# Nanobody design against TsaE

The target is the tRNA threonylcarbamoyladenosine biosynthesis protein TsaE from Rhodopirellula.

Target sequence: MNLVTLDQVDLKTLARLADAFVREPIAFPVCFAVTGTLGAGKTRWAQELARAMGLDASEVTSPTFTLLRTYHAQHHTLHHVDAYRVGDEDEWWELGLEECYQEPNAWTVIEWADRFAEAMPPDAIWMQIDIQADLPDSGTREIRFRCEDPERWNWVERVLQSLRSTE

Starting nanobody, numbered sequentially along the chain: EVQLAESGGGLVEPGGSLRLSCAASGRDISDIRMGWGRQAPGKQRELVATINNFGNTNYVDSVKGRFTISRDNAKNTVYLQMNSLKPEDTAVYYCNAKEPITPSLSEDSWGQGTQVTVSS

Computed backbone of the complex, before any changes:
């Protein structure tokens, strides 16, 4: 079972997660399929990854009507997708994400990914971000990672281990 | 299954300080969110301070700035430093562990409690 839950994640810890993911060496493309309640932090994850890649995080906003925005960092390409306004599966395929996903340094973040769950790459890392239920006023989140691909899952585990060990 | 043993409670004057300790056994707490709850007479138990396995702390407004939670994973122990105590802080204080049962499910474990009384 490739699933882990993180409790009481604040913005500082979210930033540390993004730093750790970007720093840990890998040789495959990455898709984060992001779900969770409205306002829980789906766009913030894309912003923290962008910052960790050396992009200006303030320029990363949810692509509400454009559906897909691409950012080019020194060592990464970041594709940011908002599936909320995608009308159907034909519109999804017209985004061309399969071609974008071919490069090892290409990372894709898909907000509202559960709307097209069957269209997600089989190696997607699912990331559910919710308000911390037993600490609702704390500003913290419960974050659940799951992934069926063993190689991506091993990477997730290494990243999480690195945070517990403290850099 | 974790066992939690609180100590350090007692009688203190308003404005005083106490330090509570929680010794955990039966399980390593280094990957567990820990906390302190309190229950005043006639009230429901409330979490007042929590600390996750990354060191992030959270406090309810009524104790923010006065209480500090900390952990010493090498000793499998959690502390609550309580400063500027008020009569309203009088309660039984319980150590809390959010113990993982499965990767997706956790349950609260609680100690037996230690009495804190703030009175002139």

All structures and outcomes here are computed predictions, untested by experiment.

## CDR2 and the neighboring loops

Does the N53V design show enhanced predicted affinity over the starting nanobody?

Result: Yes, enhanced, and it becomes the current lead. Both asparagine and valine at this CDR2 position only graze target R164. Binder F54 now rests against that arginine, while binder D31 loses its salt bridge to it. Valine may act through its neighbors, since its own contacts do not explain the gain.

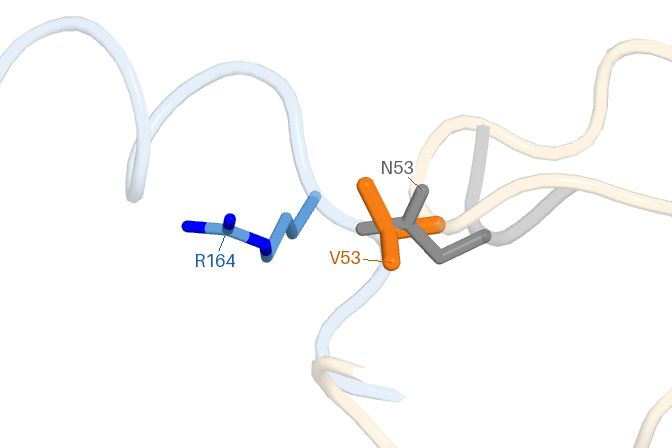
N53V near target R164, with the old side chain gray, the new one orange and target residues blue. Only one of the repeated predictions is pictured each time, with dashes for its possible hydrogen bonds; a bond that most other predictions lack is treated as absent in the text.

What is the verdict on D31F, N58Y and S104R together: tighter, looser or the same predicted binding?

Result: Looser. In CDR1, F31 reaches target R164, where aspartate had no lasting contact. In CDR2, Y58 settles against target L135 and S138, which asparagine only brushed. In CDR3, R104 still touches target L3 but loses the backbone hydrogen bond to target R144. That loss may matter, though no substitution is isolated here.

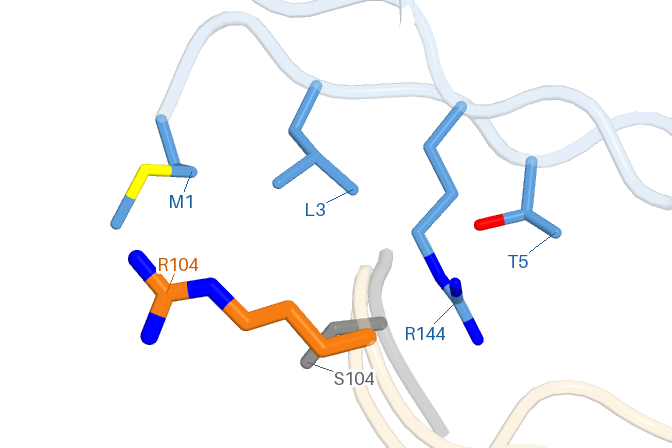
S104R beside target M1, L3, T5 and R144.

What do R33Q, N56E and S104L mean for target engagement?

Result: Probably much weaker engagement, and the nanobody cannot be placed reliably. In the current lead, R33 in CDR1 forms a salt bridge with target D134, N56 in CDR2 hydrogen-bonds to target Q8 and D10, and S104 lies against target L3. Removing a positive charge and adding a negative one near these aspartates could both be costly.

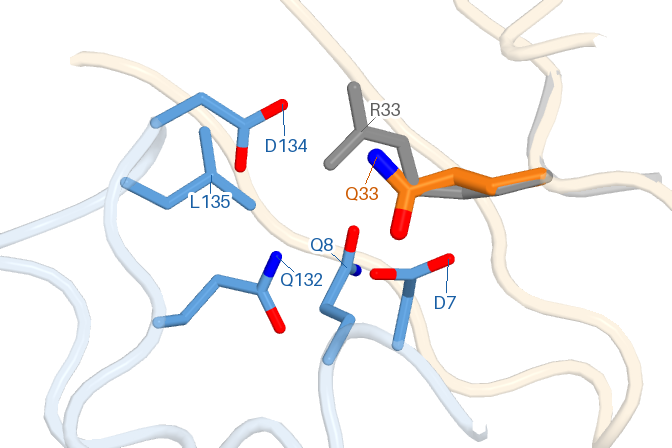
R33Q laid onto the earlier pose, near target D7, Q8 and D134.

Is it true that T50I, V53K and N56G would leave binding unaffected?

Result: No, predicted binding drops sharply, with no dependable binding position. All three lie in CDR2. Isoleucine lacks the hydroxyl of T50, which hydrogen-bonds to target Q8, and glycine removes the amide of N56. Lysine also puts a positive charge near target R164. Any of these could contribute.

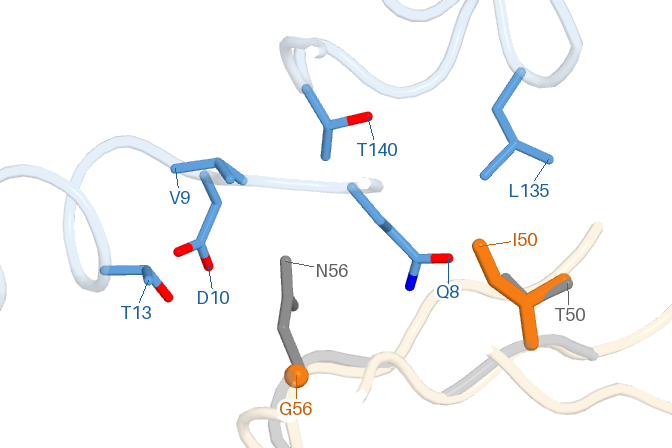
N56G and T50I laid onto the earlier pose, near target Q8, D10 and T13.

Does N58Y alone gain or lose affinity compared with the current lead?

Result: Neither; predicted affinity is about conserved, and the substitution is not kept. The ring again covers target L135 and S138, and binder T50 adds a backbone hydrogen bond to target Q8, without clear benefit. This suggests that the earlier loss with D31F, N58Y and S104R involved the other two substitutions.

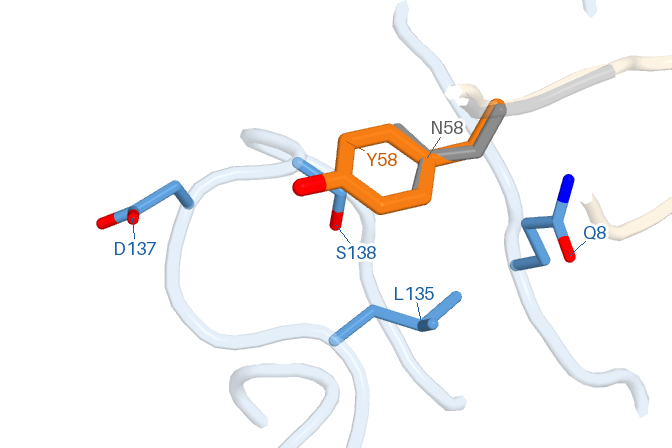
N58Y beside target Q8, L135 and S138.

Does the N56D design show enhanced predicted affinity over the current lead?

Result: No, diminished. Asparagine hydrogen-bonded to target Q8 and D10. Aspartate trades these for a hydrogen bond to target T13 and a salt bridge with target R16, but sits close to the like charge of D10. In this pose, repulsion and the lost bonds probably outweigh the new pairing.

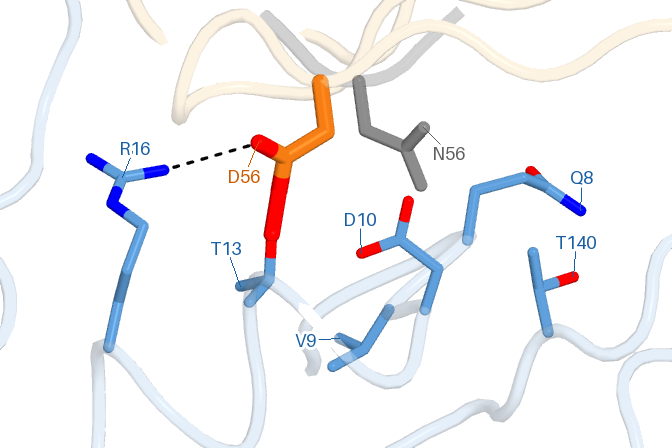
N56D among target Q8, D10, T13 and R16.

## Around the target's C-terminal helix

What is the verdict on D31F, F54L and S104R: tighter, looser or the same predicted binding?

Result: Tighter, and all three enter the current lead. The pose shifts. F31 lies across target V4, E157, L160, Q161 and R164, where aspartate had no stable partner. In CDR2, L54 keeps phenylalanine's contacts with target L6 and L163, exchanging T13 and R164 for L160. R104 leaves target L3 and R144 to touch Q128 and form a salt bridge with D114.

Binder R33 gains a salt bridge with target D7, and binder S30 and V53 gain backbone hydrogen bonds to target R164, while several contacts with target Q8 disappear. D31F and S104R fared poorly alongside F54 and Y58, so the smaller leucine may let the nanobody settle differently, although F54L is not tested alone.

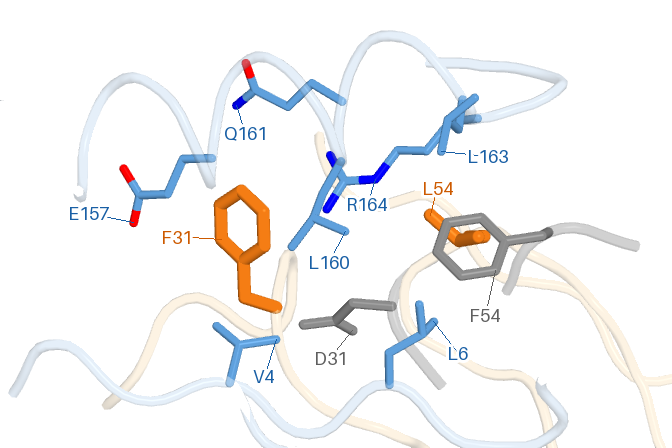
F54L and D31F against target V4, L6, E157, L160, Q161, L163 and R164.

What do S30G, F31Y and S106V mean for target engagement?

Result: Probably much weaker engagement. G30 preserves the backbone hydrogen bond to target R164, and V106 in CDR3, like serine, hardly reaches the target. Y31 hydrogen-bonds to target E157 but loses phenylalanine's packing against L160, Q161 and R164. Its hydroxyl may draw the ring off the helix, though the other substitutions could share the cost.

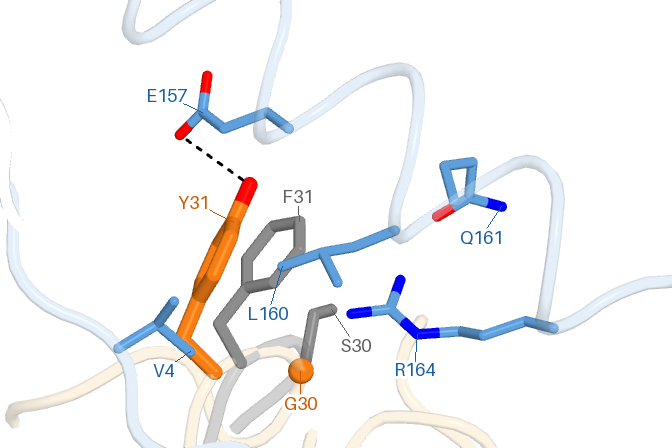
F31Y and S30G near target V4, E157, L160, Q161 and R164.

## The target's strands and charged loops

Is it true that N58D, K98A and P103Y would leave binding unaffected?

Result: No, predicted binding drops. D58 loses asparagine's contact with target L135. In CDR3, A98 gives up lysine's salt bridges with target D134 and E142, and binder R33 also loses D134. Y103 spreads over target T35, W126, Q128 and R146 but forfeits proline's backbone hydrogen bond to R144. The added aromatic contact apparently cannot offset these losses.

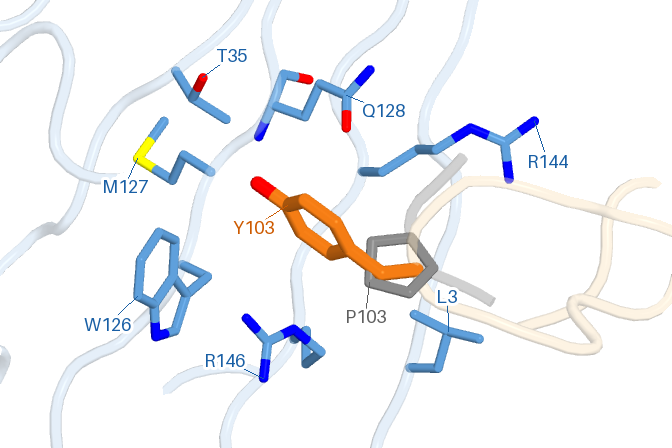
P103Y among target T35, W126, Q128, R144 and R146.

Does N56D, made on the current lead with its shifted pose, gain or lose affinity?

Result: It gains predicted affinity and is carried forward. Asparagine here only skims target Q8 and T13, so it no longer has hydrogen bonds to sacrifice. Aspartate also touches lightly, but approaches target R16 without the earlier close approach to D10. Binder R104 gains a backbone hydrogen bond to target R144. Attraction to R16 may help, though the direct contacts are too faint to settle this.

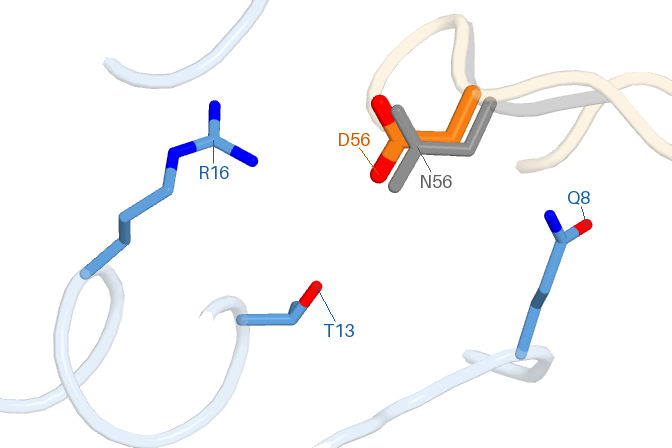
N56D near target Q8, T13 and R16.

## CDR1 and CDR2 at the helices and loops

Does the F31H design show enhanced predicted affinity over the current lead?

Result: No, greatly diminished. Phenylalanine covered target V4, E157, L160 and Q161, whereas histidine makes only glancing contact with V4, E157 and R164. New CDR2 contacts with target D7 and Q8 do not rescue the design. This single substitution suggests that the patch needs a large nonpolar ring, which the smaller, polar imidazole cannot supply.

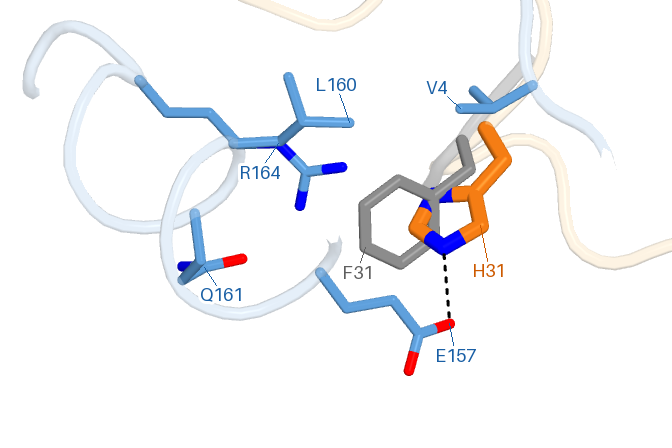
F31H beside target V4, E157, L160, Q161 and R164.

What is the verdict on D56E: tighter, looser or the same predicted binding?

Result: Much looser. Glutamate keeps the charge and reaches farther, forming a hydrogen bond with target T13 and a salt bridge with target R16, both of which aspartate only approached. These contacts look favorable and do not explain the loss.

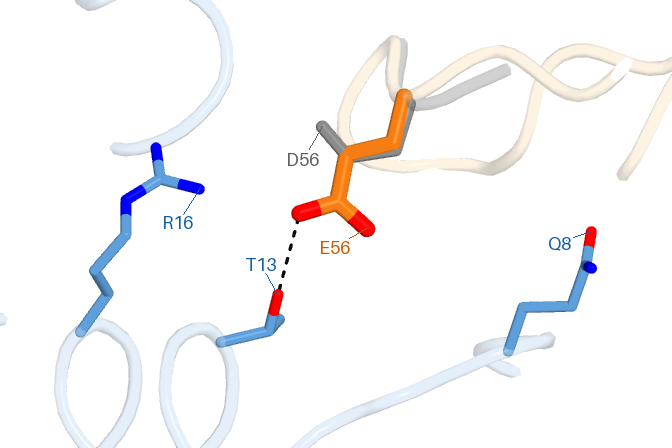
D56E near target Q8, T13 and R16.

What does R33H mean for target engagement?

Result: Probably much weaker engagement. Arginine formed salt bridges with both target D7 and D134. Histidine, shorter and mostly uncharged, only touches and hydrogen-bonds to D7. Binder K98 also loses its salt bridge with target E142. New hydrogen bonds appear elsewhere, but these acidic loops seem to require a long, positive side chain.

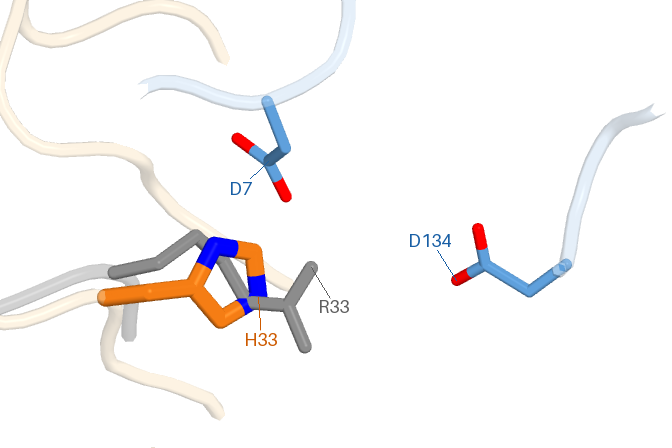
R33H beside target D7 and D134.

## Across the three binding loops

Is it true that F31N, N52D and T102W would leave binding unaffected?

Result: No, predicted binding drops steeply. N31 retains only target V4 from phenylalanine's patch. In CDR2, D52 loses asparagine's hydrogen bond to the backbone of target D7, as fits a side chain that can no longer donate one. In CDR3, W102 covers target L3, W126, Q128, R144 and R146, where threonine made little contact. The CDR1 and CDR2 losses plausibly dominate, but tryptophan's own effect is unresolved.

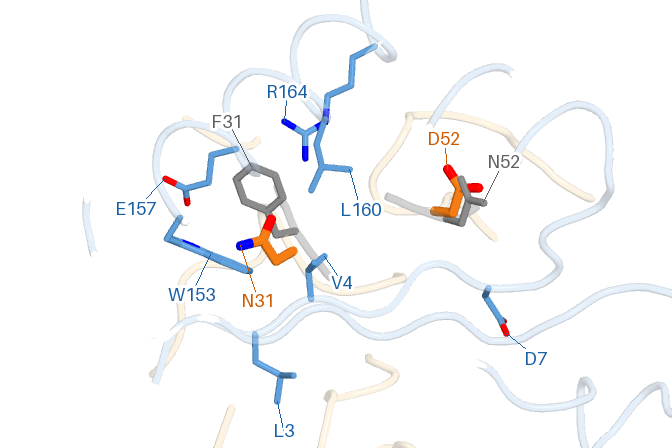
F31N and N52D near target V4, D7, E157 and L160.

Does the design with S30A and L54S gain or lose affinity compared with the current lead?

Result: It loses a great deal of predicted affinity, and its placement becomes uncertain. S30 bonded to target R164 through its backbone, which alanine could also do. L54 nestled among target L6, L160 and L163, a hydrophobic cluster poorly suited to a small, polar serine. L54S is therefore the likelier cause, though it is not isolated.

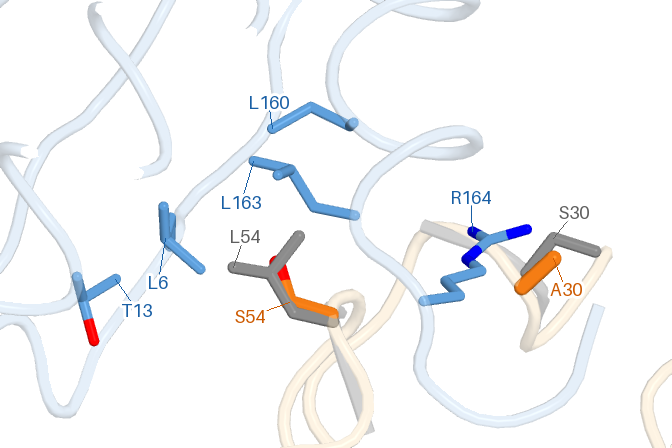
L54S and S30A laid onto the earlier pose, near target L6, L160, L163 and R164.

Does the design with L54Q, D56N and R104L show enhanced predicted affinity over the current lead?

Result: No, greatly diminished, again without a trustworthy placement. Q54 would bring a polar amide to the target's leucine cluster. N56 reverses an earlier gain, and L104 replaces an arginine whose backbone bonded to target R144. The outcome fits a need for nonpolar character at binder position 54, without proving it.

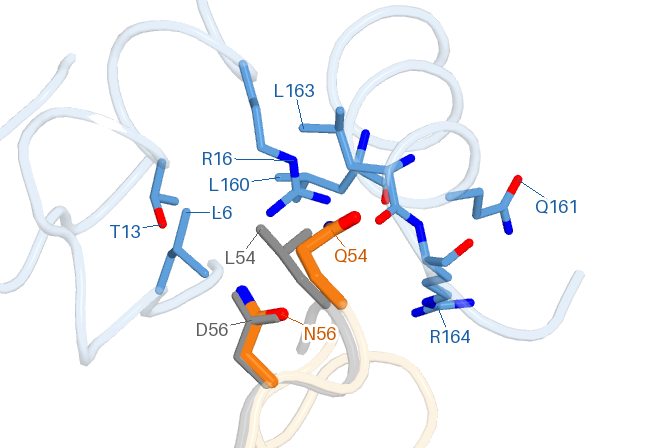
L54Q and D56N laid onto the earlier pose, near target L6, R16, L160 and L163.

What is the verdict on N58Y with T102G: tighter, looser or the same predicted binding?

Result: Tighter, and both are kept. Y58 retains asparagine's contact with target L135 and adds a hydrogen bond to the backbone of target P136. G102 forms a backbone hydrogen bond to target R144, which threonine only brushed. Binder P100 now leans on target V4 and R144, and binder L105 takes over from R104 in bonding to R144.

Glycine's flexibility may help CDR3 fit around that arginine. N58Y made little difference in the earlier pose but is not tested alone in this one, so the credit belongs to the pair.

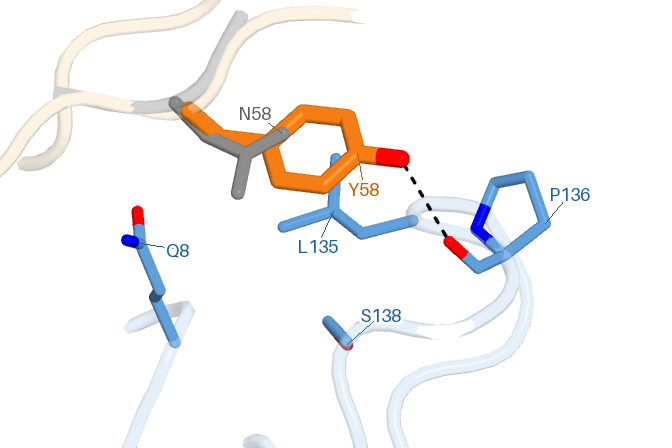
N58Y beside target Q8, L135, P136 and S138.

## The whole interface

The best design overall carries D31F, N53V, F54L, N56D, N58Y, T102G and S104R. It is predicted to bind far better than the starting nanobody, with a confidently modelled interface.

Final sequence: EVQLAESGGGLVEPGGSLRLSCAASGRDISFIRMGWGRQAPGKQRELVATINVLGDTYYVDSVKGRFTISRDNAKNTVYLQMNSLKPEDTAVYYCNAKEPIGPRLSEDSWGQGTQVTVSS

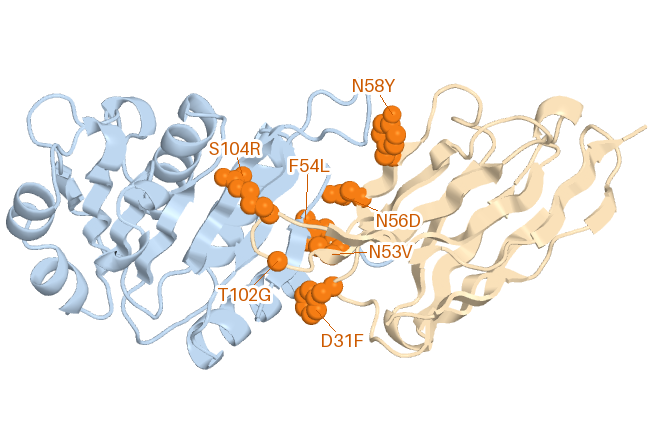
The final complex, with the target pale blue, the binder pale orange and side chains that differ from the start as orange spheres.

The predictions favor nonpolar cover for the target's C-terminal helix and adjoining strand. Binder F31 lies over target V4, E157, L160 and Q161, while binder L54 meets target L6, L160 and L163, with binder V53 alongside. Every design that puts a more polar residue at 31 or 54 in this pose fares much worse, although only F31H is tested alone.

They also favor long, positive side chains at the acidic loops: binder R33 for target D7 and D134, and binder K98 for D134. Binder N52 donates a hydrogen bond to the backbone of target D7. At binder position 56, aspartate is preferred in the shifted pose and ultimately pairs with target R16. The modelling argues against glutamate there, and against aspartate when it sits close to target D10.

Finally, the favored design sets binder Y58 against target L135 and P136, and surrounds target R144 with hydrogen bonds from the backbones of binder G102, P103 and L105, and from S106. Designs with bulky aromatics at 102 or 103 are predicted to bind less well, albeit with other substitutions present. The predictions favor preserving the hydrophobic patch and the salt bridges at the acidic loops over simply adding contacts.